# Nanobody edits against a roadblock/LC7 domain protein

The target is a roadblock/LC7 domain-containing protein from Flavobacteriaceae.

Target sequence: MHPLLQISMIDLNKLKEETGANIVVIADKDGKIIDSINTEYSKNLALMGQAAFSMCNNLLNDISSSSLDQLIARSADNYFIVNKIKSDNLVLIASDNLSRFGLVLKYMNSINNKY

Starting nanobody, numbered sequentially along the chain: QVQLVESGGGLVQAGGSLRLSCAASRSISIIFLMGWYRQAPGKQRELVADITDDGDPRYADSVKGRFTIARDNAKNTAYLQMNSLKPEDTAVYYCNAFTDDPDDPDLWGQGTQVTVSS

The predicted pose of the binder on its target:
Amino acid sequence: MHPLLQISMIDLNKLKEETGANIVVIADKDGKIIDSINTEYSKNLALMGQAAFSMCNNLLNDISSSSLDQLIARSADNYFIVNKIKSDNLVLIASDNLSRFGLVLKYMNSINNKY
Amino acid sequence: QVQLVESGGGLVQAGGSLRLSCAASRSISIIFLMGWYRQAPGKQRELVADITDDGDPRYADSVKGRFTIARDNAKNTAYLQMNSLKPEDTAVYYCNAFTDDPDDPDLWGQGTQVTVSS
């Protein structure tokens, strides 16, 4: 199956409900939205998420010659996670529900090798 | 193919108790979340309770303090203890599991009827 077809089968509304995430976005390597719950609201988030991921990837590469798989950012009351998956697409999840952070992290770690 | 096997429904008087069980038929996948949704006639399916594999429960406001969800990861089984049942708890209760299987990440049981009489 083509990797993009696999990603299109992720039910974003269900994922949002189960994780308590506020935002779920799938974007390509350039930050163009492939799927999201609210496309208009999510366009800037996808672009900013891709830019942040790319900058952190460049930094990691300069430090260690390694490529970035996952970016995690957390404040006192919010977090977001951006994963690069096999297709070089990005999955961004953002949430103010810190009690489910562990669930979201486990899910995000599980999809890198399956999508 | 993994299936969810449900048990424990039935008819009970108001104020009574029931215990629902839900077990995965095979222990092949990581199950991030197990829980129950319920659906009364003419209404949308709603979350009742769920629990993560780390044991972090979540409850609908309408059942807090009356229902307790628990999970046995070794058996891939969840339990919903329903106490102080009210007629408004009458519904079909569906077990649900969120798994790491990309082909079937969202498993549902067939549902069990819970009926609470006045």

All structures and binding effects described here are computed, and none has been measured.

## The CDRs and target residues E18, R100 and K106

Q: The starting nanobody is the first baseline. What happens when it receives R58I in CDR2 and N96T in CDR3?

A: Predicted affinity falls sharply. Binder R58 hydrogen-bonds to the backbone of target E17 and lies against the like-charged R100, while binder N96 hydrogen-bonds to target K14. Isoleucine cannot make the first bond, and threonine may be too short for the second. The mutant has no reliable pose, and the edits' effects cannot be separated.

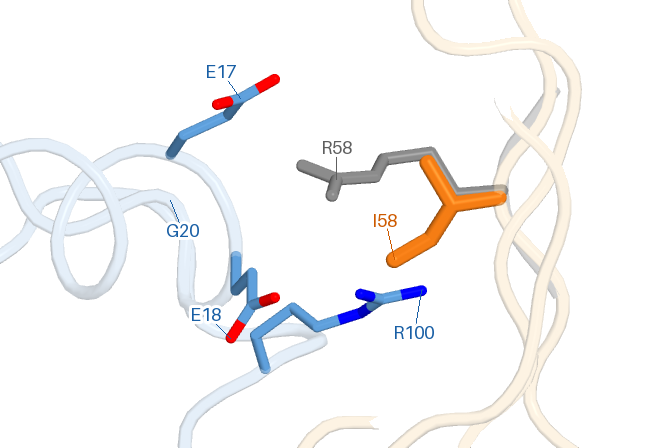
R58I overlaid on the baseline pose, with the old side chain gray, the new one orange and target E17, E18, G20 and R100 blue. These views use one predicted model apiece and draw its polar contacts as dashes; a bond that most other predictions lack is treated as absent in the text.

Q: How does L33F in CDR1 fare?

A: It is predicted to impair binding severely. Binder L33 rests against target E18, whereas the phenylalanine mutant cannot be placed with confidence. A rigid ring may be too bulky here.

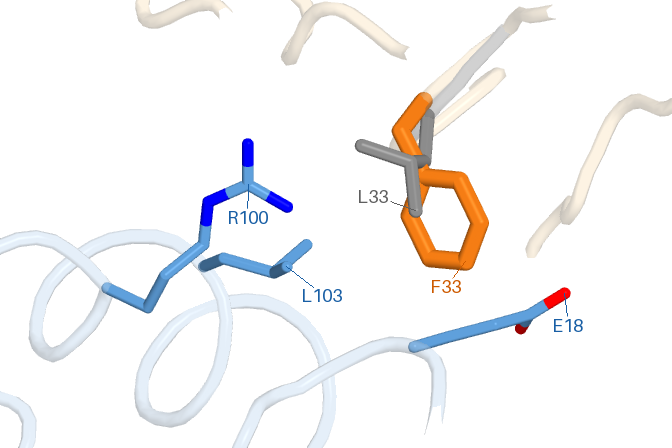
L33F overlaid on the baseline pose, with target E18, R100 and L103.

Q: What comes of pairing P57E in CDR2 with F98N in CDR3?

A: Predicted affinity falls. Binder P57 only grazes target R100, but F98 nestles against target L15, E18 and Y107. The mutant's pose is uncertain. Losing the ring's nonpolar surface could be costly, as could losing proline's rigidity.

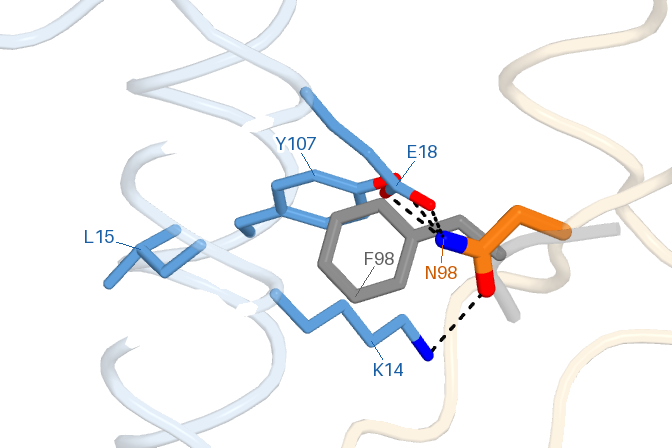
F98N with target K14, L15, E18 and Y107.

Q: What do D54E in CDR2 and D106W in CDR3 do together?

A: The pair is predicted to impair binding. Binder D54 forms a salt bridge with target K106, and binder D106 lies against target K14, near the like-charged E18. Glutamate keeps the charge but extends it, while tryptophan trades charge for bulk. No dependable pose emerges, and either edit could be responsible.

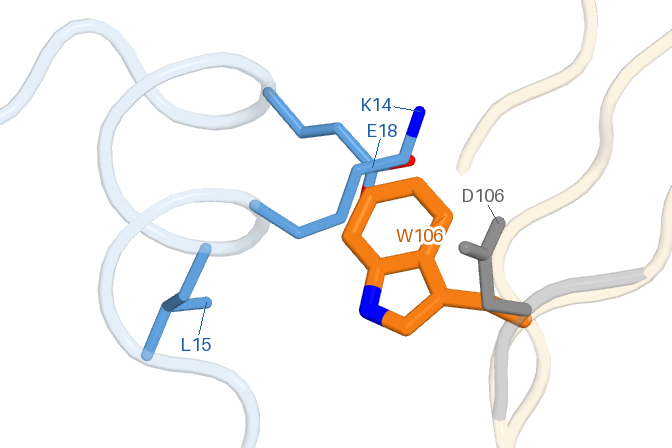
D106W overlaid on the baseline pose, with target K14, L15 and E18.

Q: What is the effect of D53W in CDR2?

A: Predicted affinity falls. Binder D53 sits against target K106 and forms a salt bridge with it. Tryptophan cannot supply that charge pairing, which may be why the model finds no convincing placement.

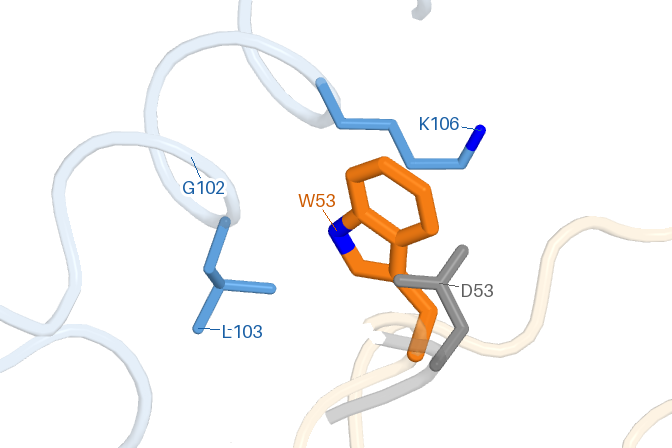
D53W with target G102, L103 and K106.

Q: How does a mutant with R58G in CDR2 and P102D in CDR3 compare?

A: Predicted affinity rises, and this mutant becomes the baseline. Binder G58 gives up arginine's hydrogen bond to target E17 and only skims R100. Binder D102 just reaches target N113, where proline lay against K114 and Y115.

The pose also shifts. Binder L33 gains target L103, and framework Y37 now meets target K14 and hydrogen-bonds to E18, while binder F32 leaves target L103, Y107 and S110. Relief of repulsion from R100 may contribute, but the earlier R58I mutant also removed that charge, and neither edit is tested alone.

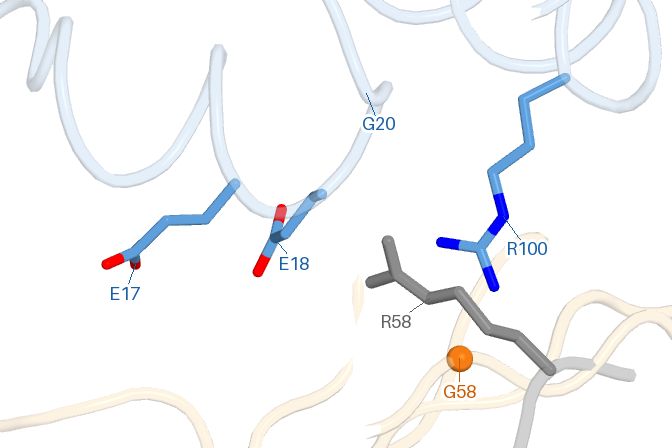
R58G with target E17, E18, G20 and R100.

## Loop prolines and the CDR1 contact with target K106

Q: On this baseline, what does P105M in CDR3 do?

A: Predicted affinity falls steeply. Binder P105 merely brushes target S110 and K114, and the mutant lacks a trustworthy pose. Such light contacts do not explain the loss, so proline may matter for holding the loop's shape.

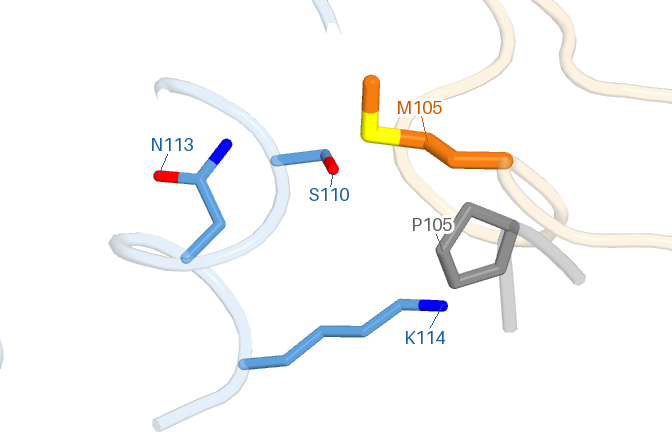
P105M with target S110, N113 and K114.

Q: What follows from F32Y in CDR1?

A: The edit is predicted to improve binding and joins the baseline. Both rings lie against target K106, whose long aliphatic stem suits an aromatic face. The added hydroxyl shows no new bond, leaving the gain unexplained by contacts.

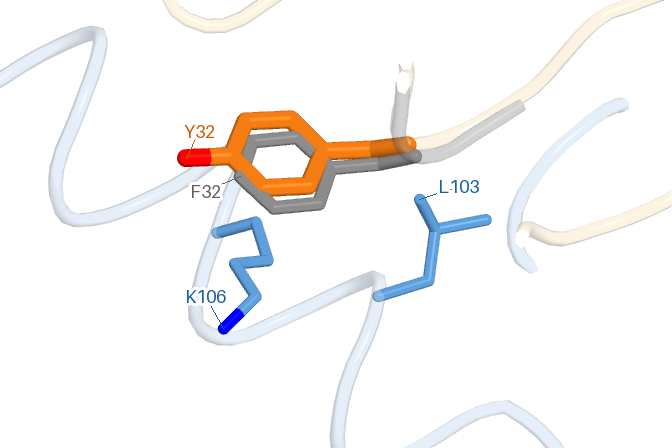
F32Y with target L103 and K106.

Q: What about P57W in CDR2 with P105Y in CDR3?

A: Together they are predicted to impair binding greatly. Binder P57 has only glancing contact with target R100, as does P105 with target S110 and K114. With large rings in their place, the pose is unresolved. Lost loop rigidity would fit the earlier proline replacements, though neither edit is isolated here.

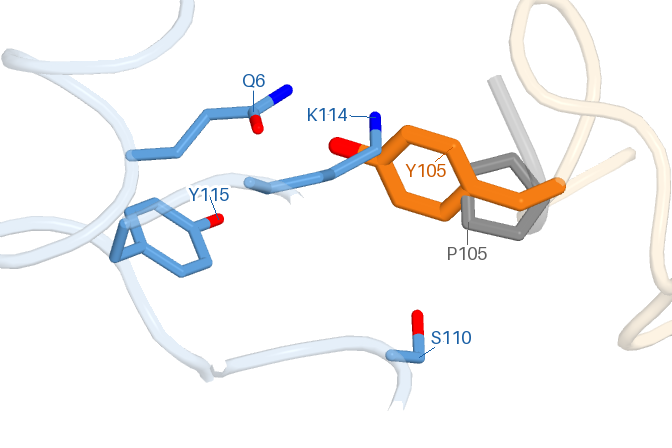
P105Y overlaid on the baseline pose, with target Q6, S110, K114 and Y115.

Q: How does the baseline respond to Y32A in CDR1?

A: Predicted affinity falls a long way. Alanine removes the ring that lies along target K106, and the mutant has no clear docking position. A methyl group probably offers too little surface.

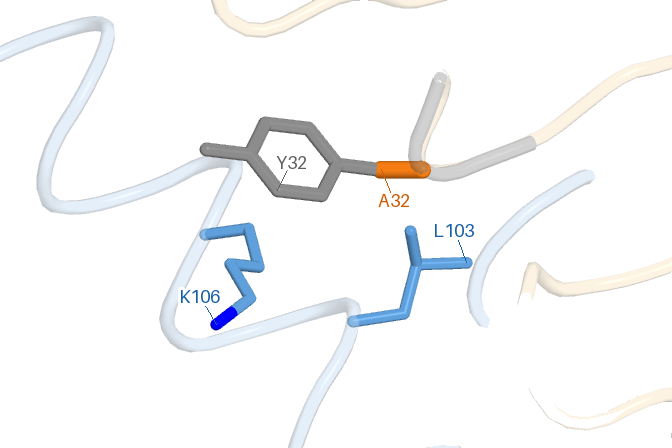
Y32A overlaid on the baseline pose, with target L103 and K106.

Q: What does D50N in CDR2 change?

A: Predicted affinity rises, and N50 is carried forward. The binder's salt bridge with target R100 becomes a hydrogen bond to the same residue. A neutral amide may be easier to bury or better tolerated near target E18, while binder D56 still offers R100 a negative charge.

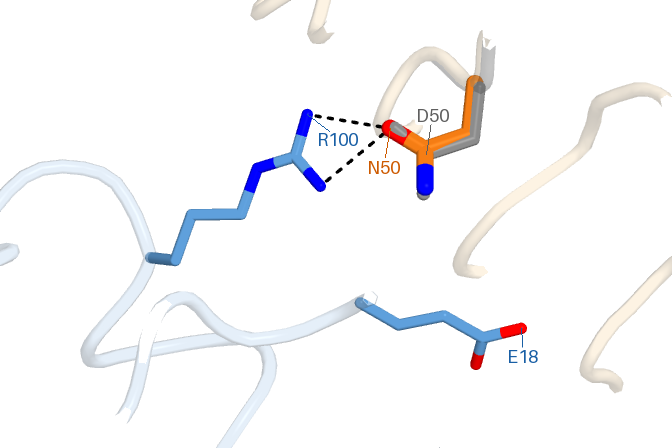
D50N with target E18 and R100.

Q: With N50 in place, what does the reversal Y32F do?

A: Predicted affinity is essentially unchanged, and the baseline keeps Y32. Either ring rests against target K106. Given the alanine result, the ring appears to matter most, and tyrosine's earlier advantage may be modest or depend on context.

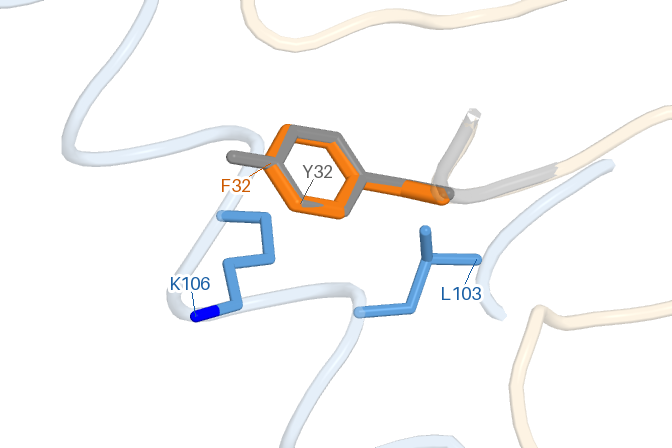
Y32F with target L103 and K106.

## CDR3, CDR2 and the surface around target L103 and Y107

Q: How does F98N in CDR3 fare on its own?

A: It is predicted to impair binding heavily. In the shifted pose, binder F98 lies against target L103, K106, Y107 and S110. Asparagine instead hydrogen-bonds to target K14 and E18, which apparently cannot make up for the ring's broad contact.

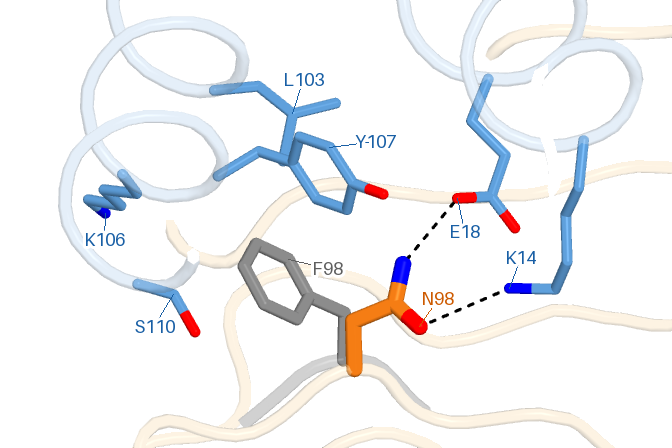
F98N with target K14, E18, L103, K106, Y107 and S110.

Q: What results from T52Y in CDR2?

A: Predicted affinity falls sharply. Like threonine, tyrosine touches target R100, and it adds L103 and a hydrogen bond to the E18 backbone. Binder Y32 gains target L103, D54 forms a salt bridge with target R100, and D100 bonds through backbone to target K106.

However, binder L33 loses target L103, and the hydrogen bonds from binder N50 to target R100 and binder D56 to target S99 disappear. The larger side chain seems to displace more valuable contacts than it creates.

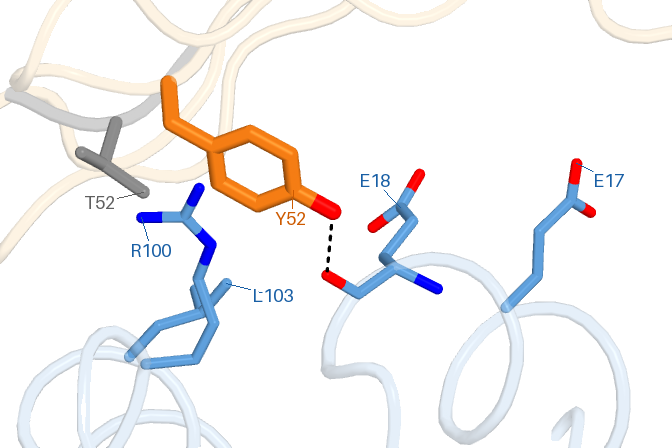
T52Y with target E17, E18, R100 and L103.

Q: Where does F98L in CDR3 leave the design?

A: Predicted affinity falls, though less than with asparagine. Leucine keeps target Y107 but loses L103, K106 and S110. Nonpolar character seems to help, but spanning this patch probably takes the broader ring.

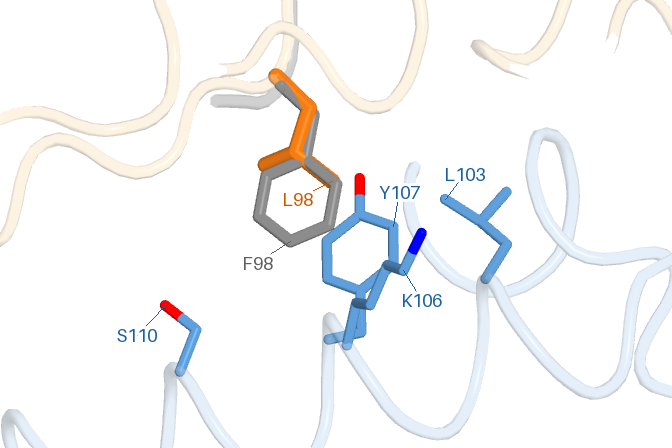
F98L with target L103, K106, Y107 and S110.

## The CDR3 flanks and target K14 and N113

Q: What is the outcome of D102Q in CDR3?

A: Predicted affinity holds about level, so D102 stays. Binder aspartate grazes target N113, and glutamine lightly reaches both N113 and K114. The negative charge appears dispensable at this peripheral position.

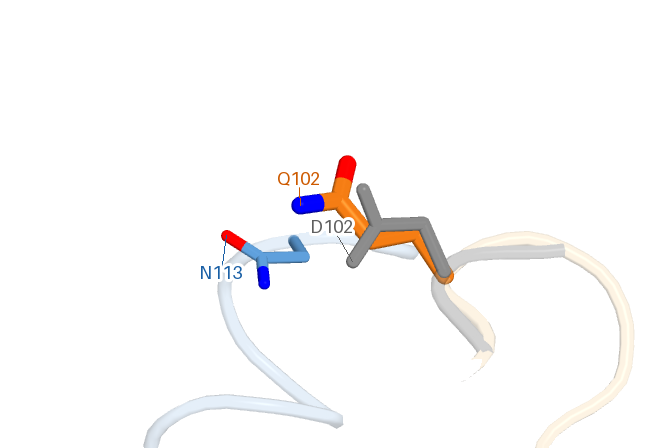
D102Q with target N113.

Q: What does N96Y in CDR3 do?

A: It is predicted to impair binding. Tyrosine preserves asparagine's hydrogen bond to target K14, adds another to Y107, and presses against K14 and E18. But binder D106 loses its salt bridge with K14, suggesting that the ring intrudes on a useful charge pair.

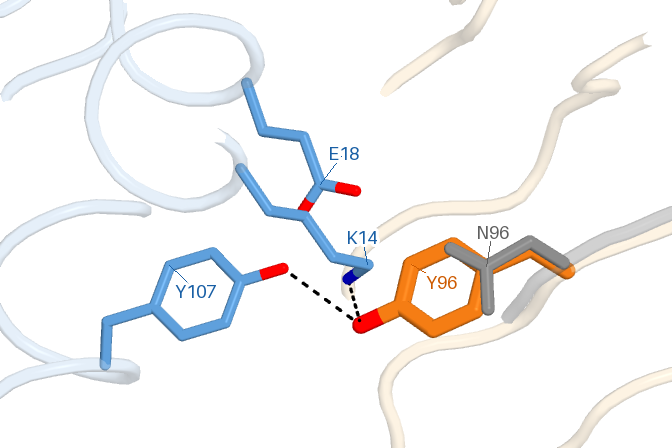
N96Y with target K14, E18 and Y107.

## What this target wants from a binder

The best design carries F32Y, D50N, R58G and P102D. Its predicted affinity is far above that of the start, and its interface is modelled with confidence.

Final sequence: QVQLVESGGGLVQAGGSLRLSCAASRSISIIYLMGWYRQAPGKQRELVANITDDGDPGYADSVKGRFTIARDNAKNTAYLQMNSLKPEDTAVYYCNAFTDDDDDPDLWGQGTQVTVSS

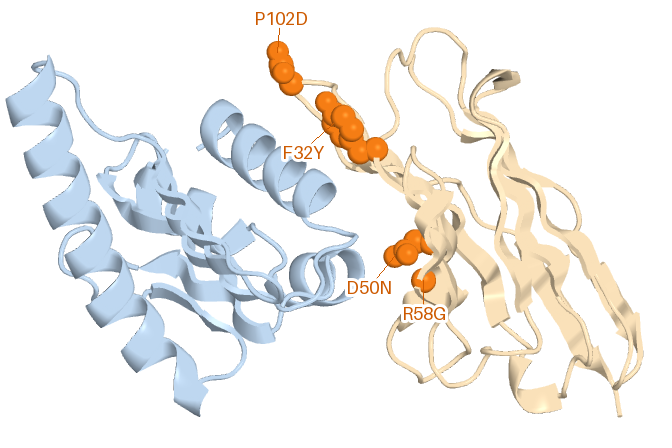
The final complex, with the target pale blue, the binder pale orange and side chains that differ from the start as orange spheres.

The predictions favor aromatic rings at binder position 32, against target K106, and position 98, across target L103, K106, Y107 and S110. Leucine suits binder position 33, between target E18 and L103. Around target S99 and R100, they favor the binder's neutral N50, compact T52 and acidic D56. Target K14 is held by binder N96 and D106, with framework Y37 and W108 alongside.

Binder G58 and D102 are favored as a pair, although position 102 also accepts glutamine. The predictions argue against bulky rings at binder positions 33, 52, 53 and 96, against shrinking the rings at 32 and 98, and against replacing P105 or, less certainly, P57. New contacts that displace this network are not expected to improve binding.